# Designing a nanobody against an Amycolatopsis acyl carrier protein

A loop lysine, long, flexible and positively charged at its tip, is the most distinctive residue of this site on an acyl carrier protein from Amycolatopsis. The binder is a 120-residue nanobody. Every structure and outcome here is a computed prediction, not a measurement.

Target sequence: MSTTEEQVRTLLIEKLRVKPDALGADVTLEELSFDSLVLIELSLLLEKRFGIRLAEGELTGEHSIAGVAELVDGKEAAVR

Starting binder: EVQLVESGGGLVQAGGSLRLSCAASGFPFSLYAMYWYRQAPGKEREWVAAIYKSGRTKYADSVKGRFTISRDNSKNTVYLQMNSLKPEDTAVYYCNVDIYPGFGGVLDYWGQGTQVTVSS

Folding the sequences together gives this model.
Amino acid sequence: MSTTEEQVRTLLIEKLRVKPDALGADVTLEELSFDSLVLIELSLLLEKRFGIRLAEGELTGEHSIAGVAELVDGKEAAVR
Amino acid sequence: EVQLVESGGGLVQAGGSLRLSCAASGFPFSLYAMYWYRQAPGKEREWVAAIYKSGRTKYADSVKGRFTISRDNSKNTVYLQMNSLKPEDTAVYYCNVDIYPGFGGVLDYWGQGTQVTVSS
Repeated sequence: MSTTEEQVRTLLIEKLRVKPDALGADVTLEELSFDSLVLIELSLLLEKRFGIRLAEGELTGEHSIAGVAELVDGKEAAVR
Repeated sequence: EVQLVESGGGLVQAGGSLRLSCAASGFPFSLYAMYWYRQAPGKEREWVAAIYKSGRTKYADSVKGRFTISRDNSKNTVYLQMNSLKPEDTAVYYCNVDIYPGFGGVLDYWGQGTQVTVSS
């Protein structure tokens, strides 16, 4: 599990109160019962935590936890 | 009002089987992941299994291969088939759902629990 993936997992547990034992790298956000409002909330949390910008629709329910980490990593590499 | 009612617990000898049910009401059941947890005397409540709205399942290592979670959306019911039971499985088993209202944290609902006792 990457450092970014671990940080995303911690953010989900601590800020969104997701139960930690039900999380796996391949579980998707829509599988966790996240709707569009929760995805907006998560996007804002990710932007704040990682200092990145996410356009509307970049974070989707189809993302796994690992997929969110990959998205964040790509955005962090591009920030300058 | 969200309600979760577990049933099917009981006393069983080691190696035996039980099937737990959780009847759910008060929310759009088919849109939500459902969970089973258990709590043995003197221990913290621990996660057992998840079933997501997609039908995918995930299990704690301690029960993998022995327990099967399933759901029937037409009956608003989640099940836990428990095979090859061990004394260590003795616990109160709880059904759980989390509802995420957005920007307001989580609404965490639990049933009353059903006792499973596995004798050696």

Numbering is sequential along each chain and follows no antibody scheme. The lysine, target Lys19, initially pairs with binder Asp98 and Asp108. Each round makes substitutions in the parent sequence, meaning the best binder so far, and is judged against it.

## 1. Tyr52→Phe and Arg56→Tyr

In CDR2, Tyr52 hydrogen-bonds to the backbone of target Ala22 and rests on Val27 and Glu31. Arg56 forms salt bridges with target Asp26 and Glu31.

The binder with these substitutions is predicted to be a far weaker hit than its parent, which stays. No reliable pose emerges. Phenylalanine keeps the ring but lacks the hydrogen-bonding hydroxyl, and tyrosine cannot replace arginine's charge; either loss could matter.

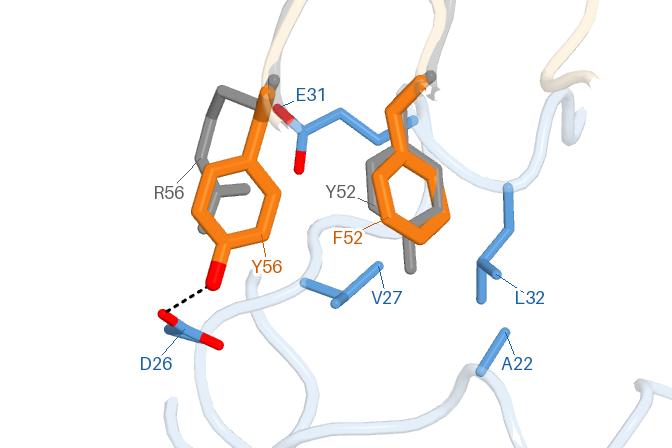
Tyr52→Phe and Arg56→Tyr near target Ala22, Asp26, Val27 and Glu31, with old side chains gray, new ones orange and target residues blue. Throughout, dashed lines are the polar contacts of just the one model drawn; a bond that most other predictions lack is treated as absent in the text.

## 2. Asp98→Ser and Gly102→Thr

Both positions lie in CDR3. Asp98 pairs with target Lys19, while Gly102 grazes target Val38 and Glu41.

With this pair on the binder, predicted binding goes down, and the parent is kept. The complex cannot be placed with confidence. Serine gives up a charge, and threonine may restrict a loop that needs glycine's flexibility.

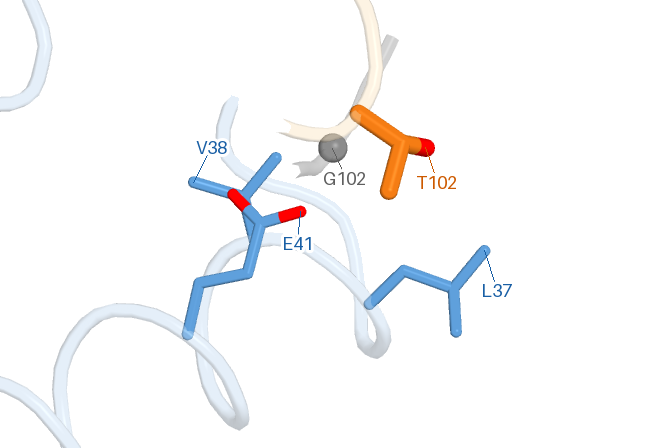
Gly102→Thr beside target Leu37, Val38 and Glu41.

## 3. Lys58→Tyr and Pro101→Leu

Lys58 in CDR2 only brushes target Gly24, and Pro101 in CDR3 is just within reach of target Leu37.

These substitutions reinforce the modelled interaction, and the variant becomes the parent. Tyr58 hydrogen-bonds to target Asp26 and lies against Val27, while Leu101 only skims target Leu37 and Val38. Binder Leu31 gains a backbone hydrogen bond to target Ser33, and binder Tyr37 a hydrogen bond to target Asp21. The new ring's contacts are a plausible cause, though removing proline may also let CDR3 settle differently.

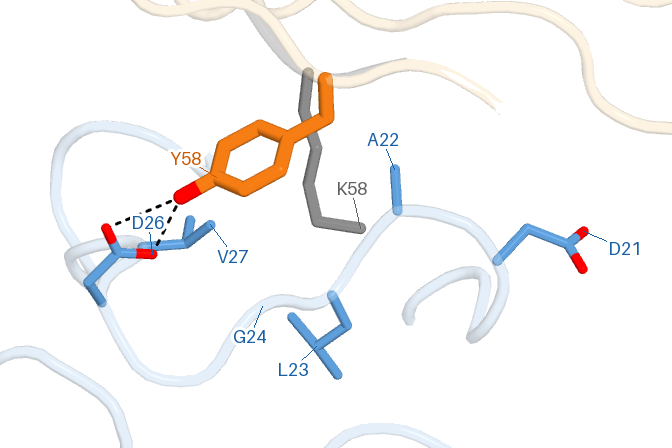
Lys58→Tyr among target Ala22, Gly24, Asp26 and Val27.

## 4. Tyr32→Val and Tyr52→Arg

Tyr32 in CDR1 leans on target Ser33, and Tyr52 spans target Ala22, Val27 and Glu31.

The pair leaves the predicted hold on the target much looser, so the parent stands. There is no dependable structure to inspect. Arginine might seem suited to target Glu31, but it is probably a poor replacement for a ring that also covers nonpolar Val27. Valine removes another ring at the same time.

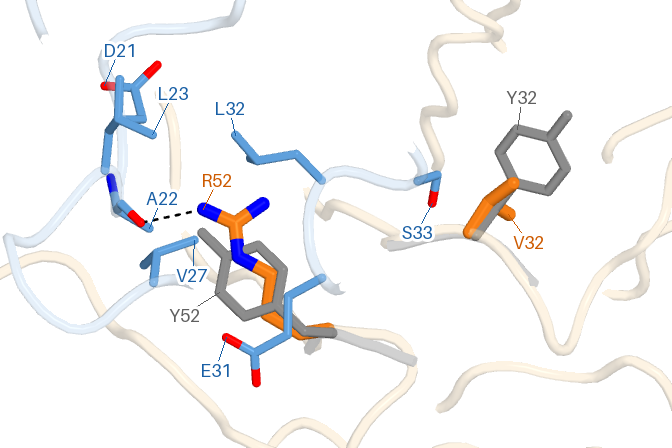
Tyr32→Val and Tyr52→Arg near target Ala22, Val27, Glu31 and Ser33.

## 5. Tyr52→Leu and Tyr100→Phe

Tyr52 bonds to the backbone of target Ala22, while Tyr100 in CDR3 sits against target Val18 and Phe34.

Carrying both substitutions, the nanobody is expected to be a far weaker binder, and it is dropped. Its position on the target is uncertain. Phe100 retains a ring for its nonpolar neighbours, so suspicion falls more on Leu52, which has neither ring nor hydroxyl.

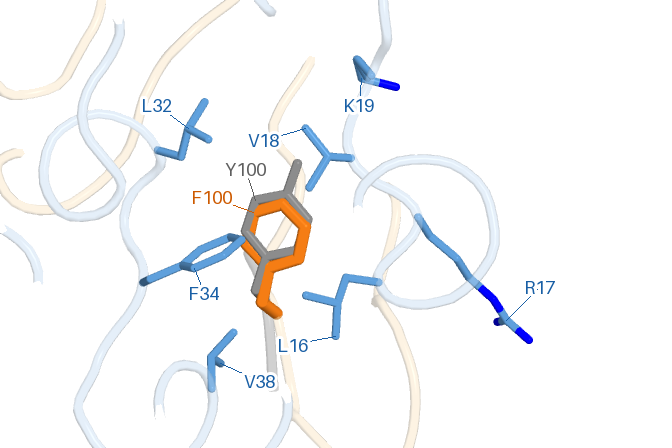
Tyr100→Phe with target Val18, Lys19, Leu32 and Phe34.

## 6. Ala33→Pro, Phe103→Val and Val106→Arg

The backbone of Ala33 in CDR1 hydrogen-bonds to target Ser33. In CDR3, Phe103 covers target Leu37 and Glu41, with a backbone hydrogen bond to the latter, and Val106 touches target Arg17.

This triple variant is a weaker predicted hit than the parent and is set aside. Pro33 loses its hydrogen bond, plausibly because proline has no backbone NH. Val103 keeps only the packing on Glu41. Arg106 bonds to the backbone of Arg17 but brings like charges together. Around target Lys19, binder Tyr35 moves in while binder Tyr37 and Trp110 lose contact.

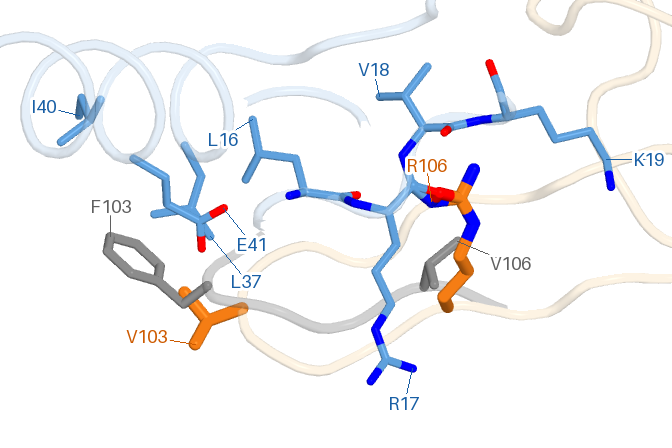
Phe103→Val and Val106→Arg near target Arg17, Leu37 and Glu41.

## 7. Asp98→Glu, Leu101→Ser and Gly102→Arg

Asp98 makes its salt bridge to target Lys19. Leu101 lightly touches target Leu37 and Val38, and Gly102 skims Val38 and Glu41.

With these three on the binder, computed binding falls sharply, and the parent remains. No convincing pose is found. Glutamate preserves the charge, so the trouble may lie in its extra length, the lost leucine or the bulk replacing glycine.

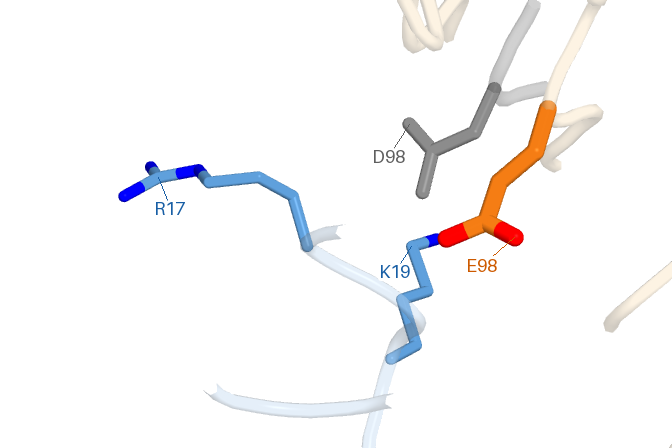
Asp98→Glu beside target Arg17 and Lys19.

## 8. Tyr32→Leu and Phe103→Lys

Tyr32 rests on target Ser33, and Phe103 on target Leu37 and Glu41.

The two substitutions undermine the predicted interaction and are not kept. Leu32 hardly reaches Ser33. Lys103 retains the backbone hydrogen bond to Glu41 but loses the packing and forms no salt bridge. The hydrogen bonds that binder Leu31 and Tyr37 gained in round 3 also disappear. A nearby acid, it seems, does not guarantee a partner for lysine.

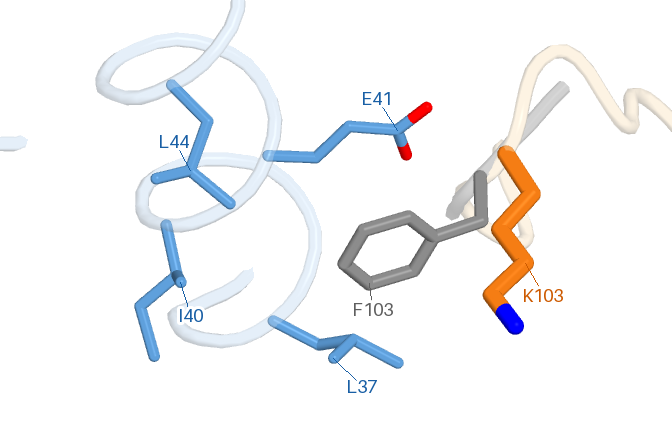
Phe103→Lys with target Leu37, Ile40, Glu41 and Leu44.

## 9. Tyr100→Met and Val106→Tyr

Tyr100 contacts target Val18 and Phe34, while Val106 lies against target Arg17.

These substitutions loosen the modelled hold, and the parent is retained. Met100 reaches Phe34 but not Val18, suggesting that a flexible chain fills this space less well than a ring. Tyr106 adds a hydrogen bond to the backbone of Arg17. Elsewhere, binder Asp98 loses its salt bridge, and binder Ala33 and Tyr37 lose their hydrogen bonds to the target.

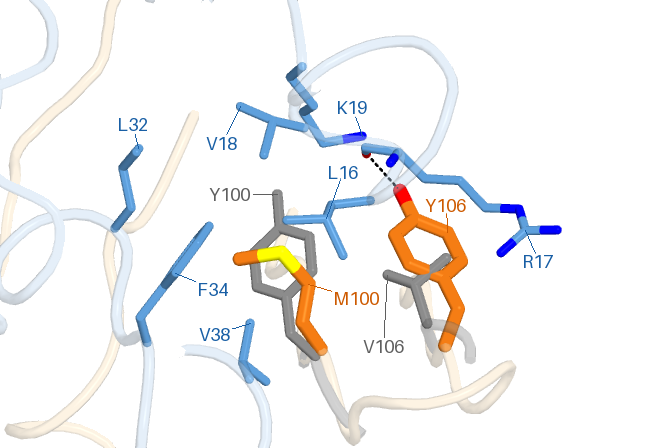
Tyr100→Met and Val106→Tyr near target Arg17, Val18 and Phe34.

## 10. Asn96→His, Leu101→Glu and Gly104→Glu

All three are in CDR3. Asn96 grazes target Lys19, Leu101 grazes target Leu37 and Val38, and the backbone of Gly104 hydrogen-bonds to target Glu41.

Carrying this trio, the nanobody is a much weaker binder in the prediction, so the parent stays. No trustworthy pose results. The new glutamates could be repelled by Glu41, although lost flexibility at 104 or the larger histidine could also contribute.

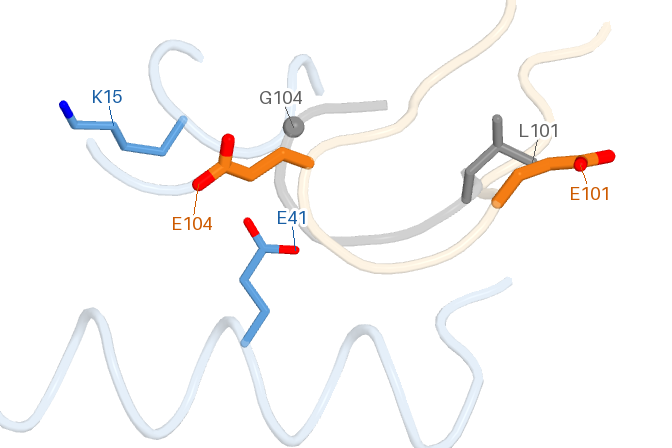
Leu101→Glu and Gly104→Glu near target Lys15 and Glu41.

## 11. Leu31→Phe, Gly102→Arg and Gly104→Arg

Leu31 in CDR1 bonds through its backbone to target Ser33. Gly102 skims target Val38 and Glu41, and the backbone of Gly104 bonds to Glu41.

The resulting binder is predicted to be a far weaker hit and is discarded. Phe31 keeps its bond and Arg102 meets target Leu37, but Arg104 finds no stable partner, and binder Phe103 loses its grip on Leu37 and Glu41. Position 104 has now taken either charge in a much weaker variant, which points toward size or backbone shape as the problem.

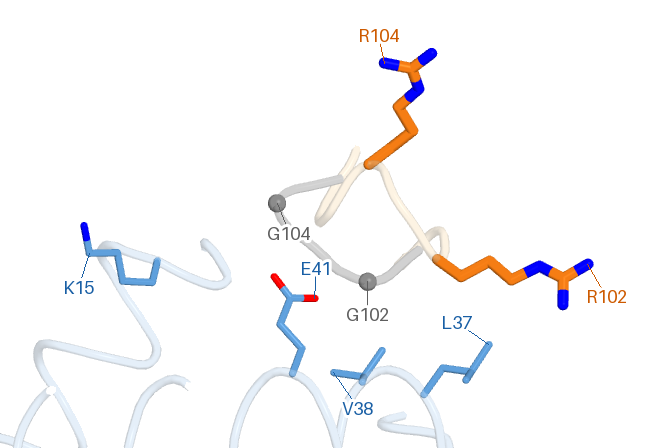
Gly102→Arg and Gly104→Arg near target Leu37, Val38 and Glu41.

## 12. Tyr52→Val and Gly104→Trp

Tyr52 engages target Ala22, Val27 and Glu31, and Gly104 offers its backbone to target Glu41.

With these on the binder, predicted binding drops steeply, and the parent is unchanged. Val52 touches only Glu31, and Trp104 makes no lasting contact. Binder Tyr37, Lys53 and Phe103 also lose contacts, with target Asp21, Glu30 and Leu37 respectively. Valine appears too short for its site, and tryptophan too bulky for its loop.

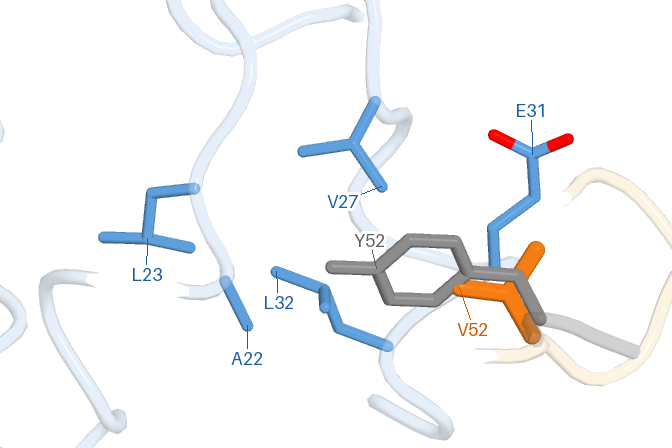
Tyr52→Val with target Ala22, Val27 and Glu31.

## 13. Ala33→Thr, Asp98→Ser and Phe103→Val

Ala33 has a backbone hydrogen bond to target Ser33, Asp98 pairs with target Lys19, and Phe103 packs against target Leu37 and Glu41 while bonding to the latter.

Together, the substitutions strengthen the computed interaction, and this variant is the new parent. Thr33 hydrogen-bonds to the backbone of target Glu31, Ser98 only brushes Lys19, and Val103 keeps both packing and backbone bond at Glu41. Binder Tyr35 gains contact with Lys19 as Trp110 loses it, binder Tyr58 shifts from target Val27 to Ala22, and binder Gly104 releases Glu41.

Threonine's hydroxyl may explain the gain, but it is not tested alone. Ser98 and Val103 also appear in the weaker variants of rounds 2 and 6, so their companions there may be responsible.

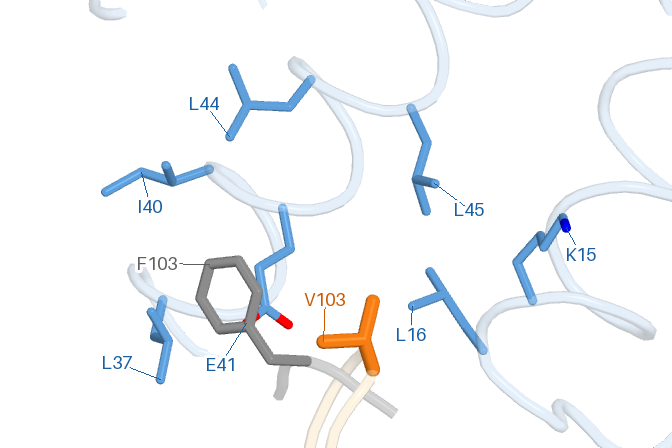
Phe103→Val near target Leu37, Ile40, Glu41 and Leu44.

## 14. Tyr32→Leu and Tyr52→Ile

Tyr32 still leans on target Ser33, and Tyr52 still joins target Ala22, Val27 and Glu31.

This pair leaves the expected hold far looser than that of the parent, which is kept. The pose is unresolved. Leu32 accompanies a smaller decline in round 8, hinting that Ile52, with no ring or hydroxyl, does much of the damage.

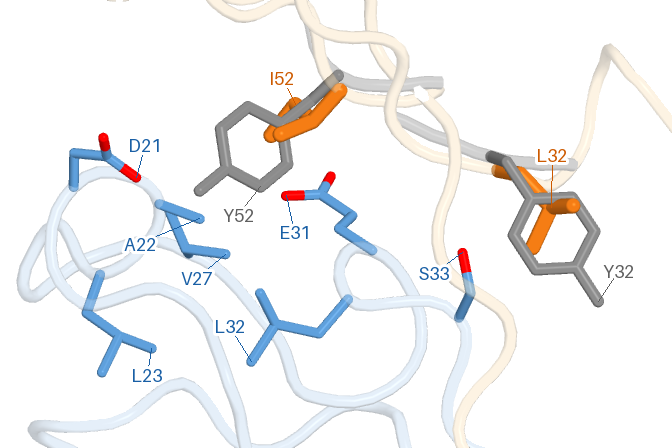
Tyr32→Leu and Tyr52→Ile near target Ala22, Val27, Glu31 and Ser33.

## 15. Tyr35→Phe, Asn96→Lys and Gly102→Ile

Tyr35 in CDR1 packs against target Lys19, to which Asn96 now hydrogen-bonds. Gly102 lightly touches target Lys15, Leu16, Val38 and Glu41.

Carrying these substitutions, the nanobody is predicted to bind far more weakly and goes no further. No pose is well supported. Lys96 would put a positive charge where Lys19 had a hydrogen-bond acceptor, and Ile102 may crowd the loop. The cost of removing the Tyr35 hydroxyl is unknown.

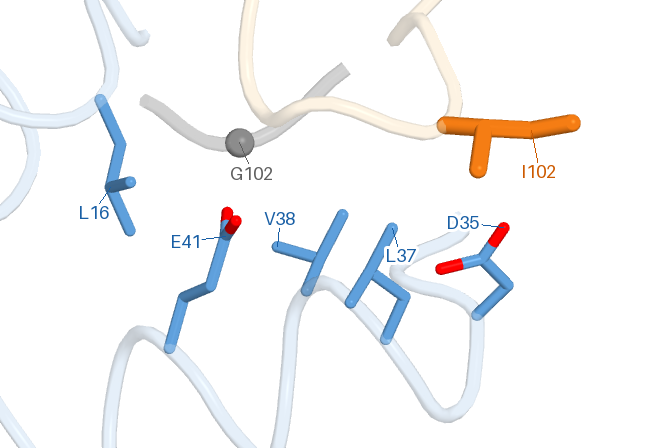
Gly102→Ile, laid onto the parent's pose, near target Leu16, Leu37, Val38 and Glu41.

## 16. Arg56→Ser and Leu101→His

Arg56 forms salt bridges with target Asp26 and Glu31, and also packs on Asp26 and bonds to its backbone. Leu101 grazes target Val38 and Glu41.

The binder with this pair is a much weaker modelled hit, and the parent holds. Ser56 scarcely reaches Glu31, and His101 has no steady partner. Binder Tyr100 loses its contact with target Arg17 and its bond to the Lys19 backbone, and binder Val103 loses its bond to Glu41. The missing salt bridges are one candidate cause, and a CDR3 unsettled by histidine is another.

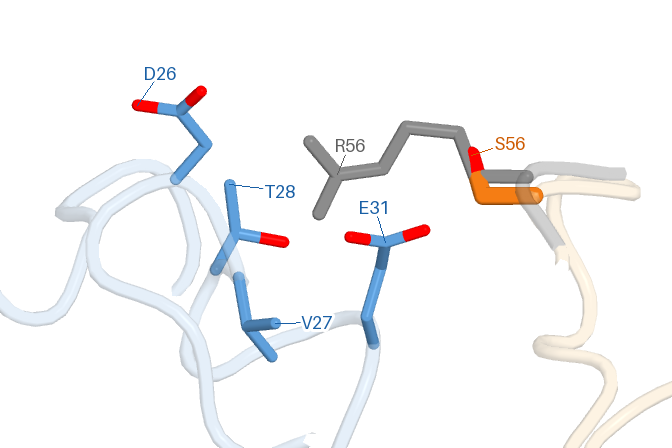
Arg56→Ser beside target Asp26, Thr28 and Glu31.

## 17. Thr33→Lys and Arg56→Tyr

Thr33 bonds to the backbone of target Glu31, while Arg56 pairs with that residue's side chain and with target Asp26.

With both on the binder, predicted binding is far down, so the parent carries on. No credible pose is available. Lysine is probably too long to reproduce threonine's close hydrogen bond, and the effect of Tyr56 cannot be separated from it.

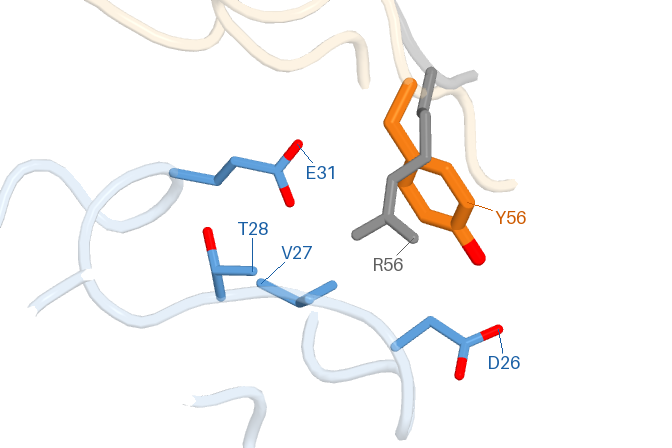
Arg56→Tyr near target Asp26, Val27 and Glu31.

## 18. Arg56→Leu and Tyr58→Val

Arg56 bridges target Asp26 and Glu31. Tyr58 hydrogen-bonds to Asp26 and rests on target Ala22.

These substitutions reinforce the predicted interaction, and the variant takes over as parent. Leu56 makes no steady contact with the target, and Val58 keeps only the packing on Ala22. Meanwhile, binder Lys53 and Ser54 gain backbone hydrogen bonds to Glu31, perhaps because smaller side chains let CDR2 sit closer.

The Arg56 salt bridges are thus dispensable here. That shifts suspicion in rounds 1, 16 and 17 toward the accompanying substitutions, although serine and tyrosine need not behave like leucine.

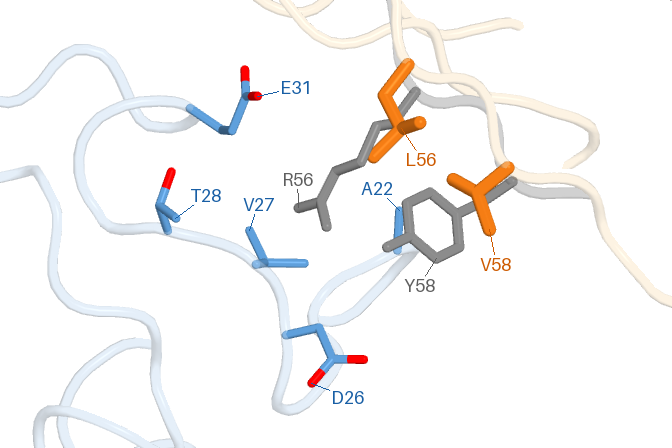
Arg56→Leu and Tyr58→Val near target Ala22, Asp26 and Glu31.

## 19. Tyr52→Leu and Ser54→His

Tyr52 retains its contacts with target Ala22, Val27 and Glu31. Ser54 hydrogen-bonds to Glu31 through both backbone and side chain.

The pair leaves the computed hold much looser and is not adopted. No reliable pose is obtained. Leucine again removes the ring and hydroxyl at 52, and histidine may be too large to approach Glu31 as serine does.

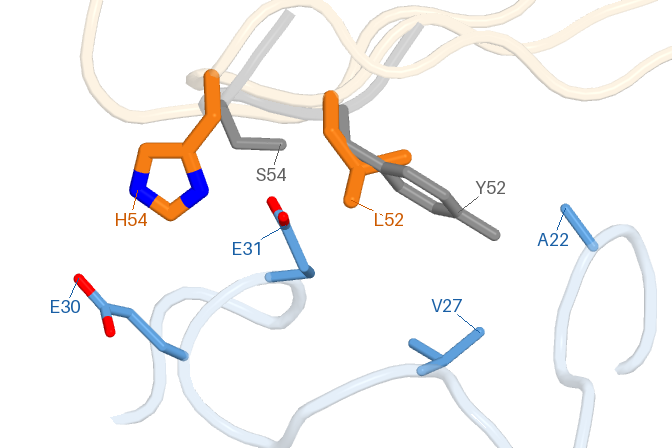
Tyr52→Leu and Ser54→His, laid onto the parent's pose, near target Ala22, Val27, Glu30 and Glu31.

## The resulting design

The best design is that of round 18, with a confidently modelled interface and far stronger predicted binding than the start. Its net substitutions are Ala33→Thr, Arg56→Leu, Lys58→Val, Asp98→Ser, Pro101→Leu and Phe103→Val.

Final binder: EVQLVESGGGLVQAGGSLRLSCAASGFPFSLYTMYWYRQAPGKEREWVAAIYKSGLTVYADSVKGRFTISRDNSKNTVYLQMNSLKPEDTAVYYCNVSIYLGVGGVLDYWGQGTQVTVSS

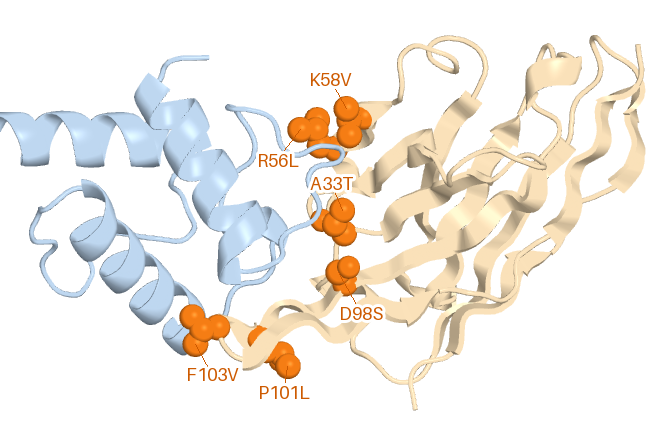
The whole final complex, with the target pale blue, the binder pale orange and side chains that differ from the start as orange spheres.

## What this target wants from a binder

The predictions favor surrounding target Lys19 with rings and oxygen atoms. Binder Tyr35 and Tyr37 pack against it, Asn96 and Ser98 hydrogen-bond to it, and Asp108 supplies the countercharge. Binder Tyr100 bonds to its backbone while covering target Arg17, Val18, Leu32 and Phe34. Beside it, target Asp21 meets binder Tyr37 and Trp47.

They also favor tyrosine at binder position 52, reaching the backbone of target Ala22 across Val27 and Glu31. Every variant replacing it fares far worse, though each carries another substitution. Target Glu31 appears well served by small hydrogen-bonding residues, binder Thr33 and Ser54, and by the backbone of Lys53. Binder Leu31 and Tyr32 hold target Ser33, and modest nonpolar side chains suffice at binder 58, 103 and 106, against target Ala22, Glu41 and Arg17.

The predictions disfavor variants that replace binder Gly102 or Gly104, put polar residues at 101, remove the ring at 32 or 100, or place proline or lysine at 33, although none of these is tested alone. Extra salt bridges are not a goal in themselves: the favored design gives up those at binder 56 and 98 and relies on close packing and hydrogen bonds, many involving backbone.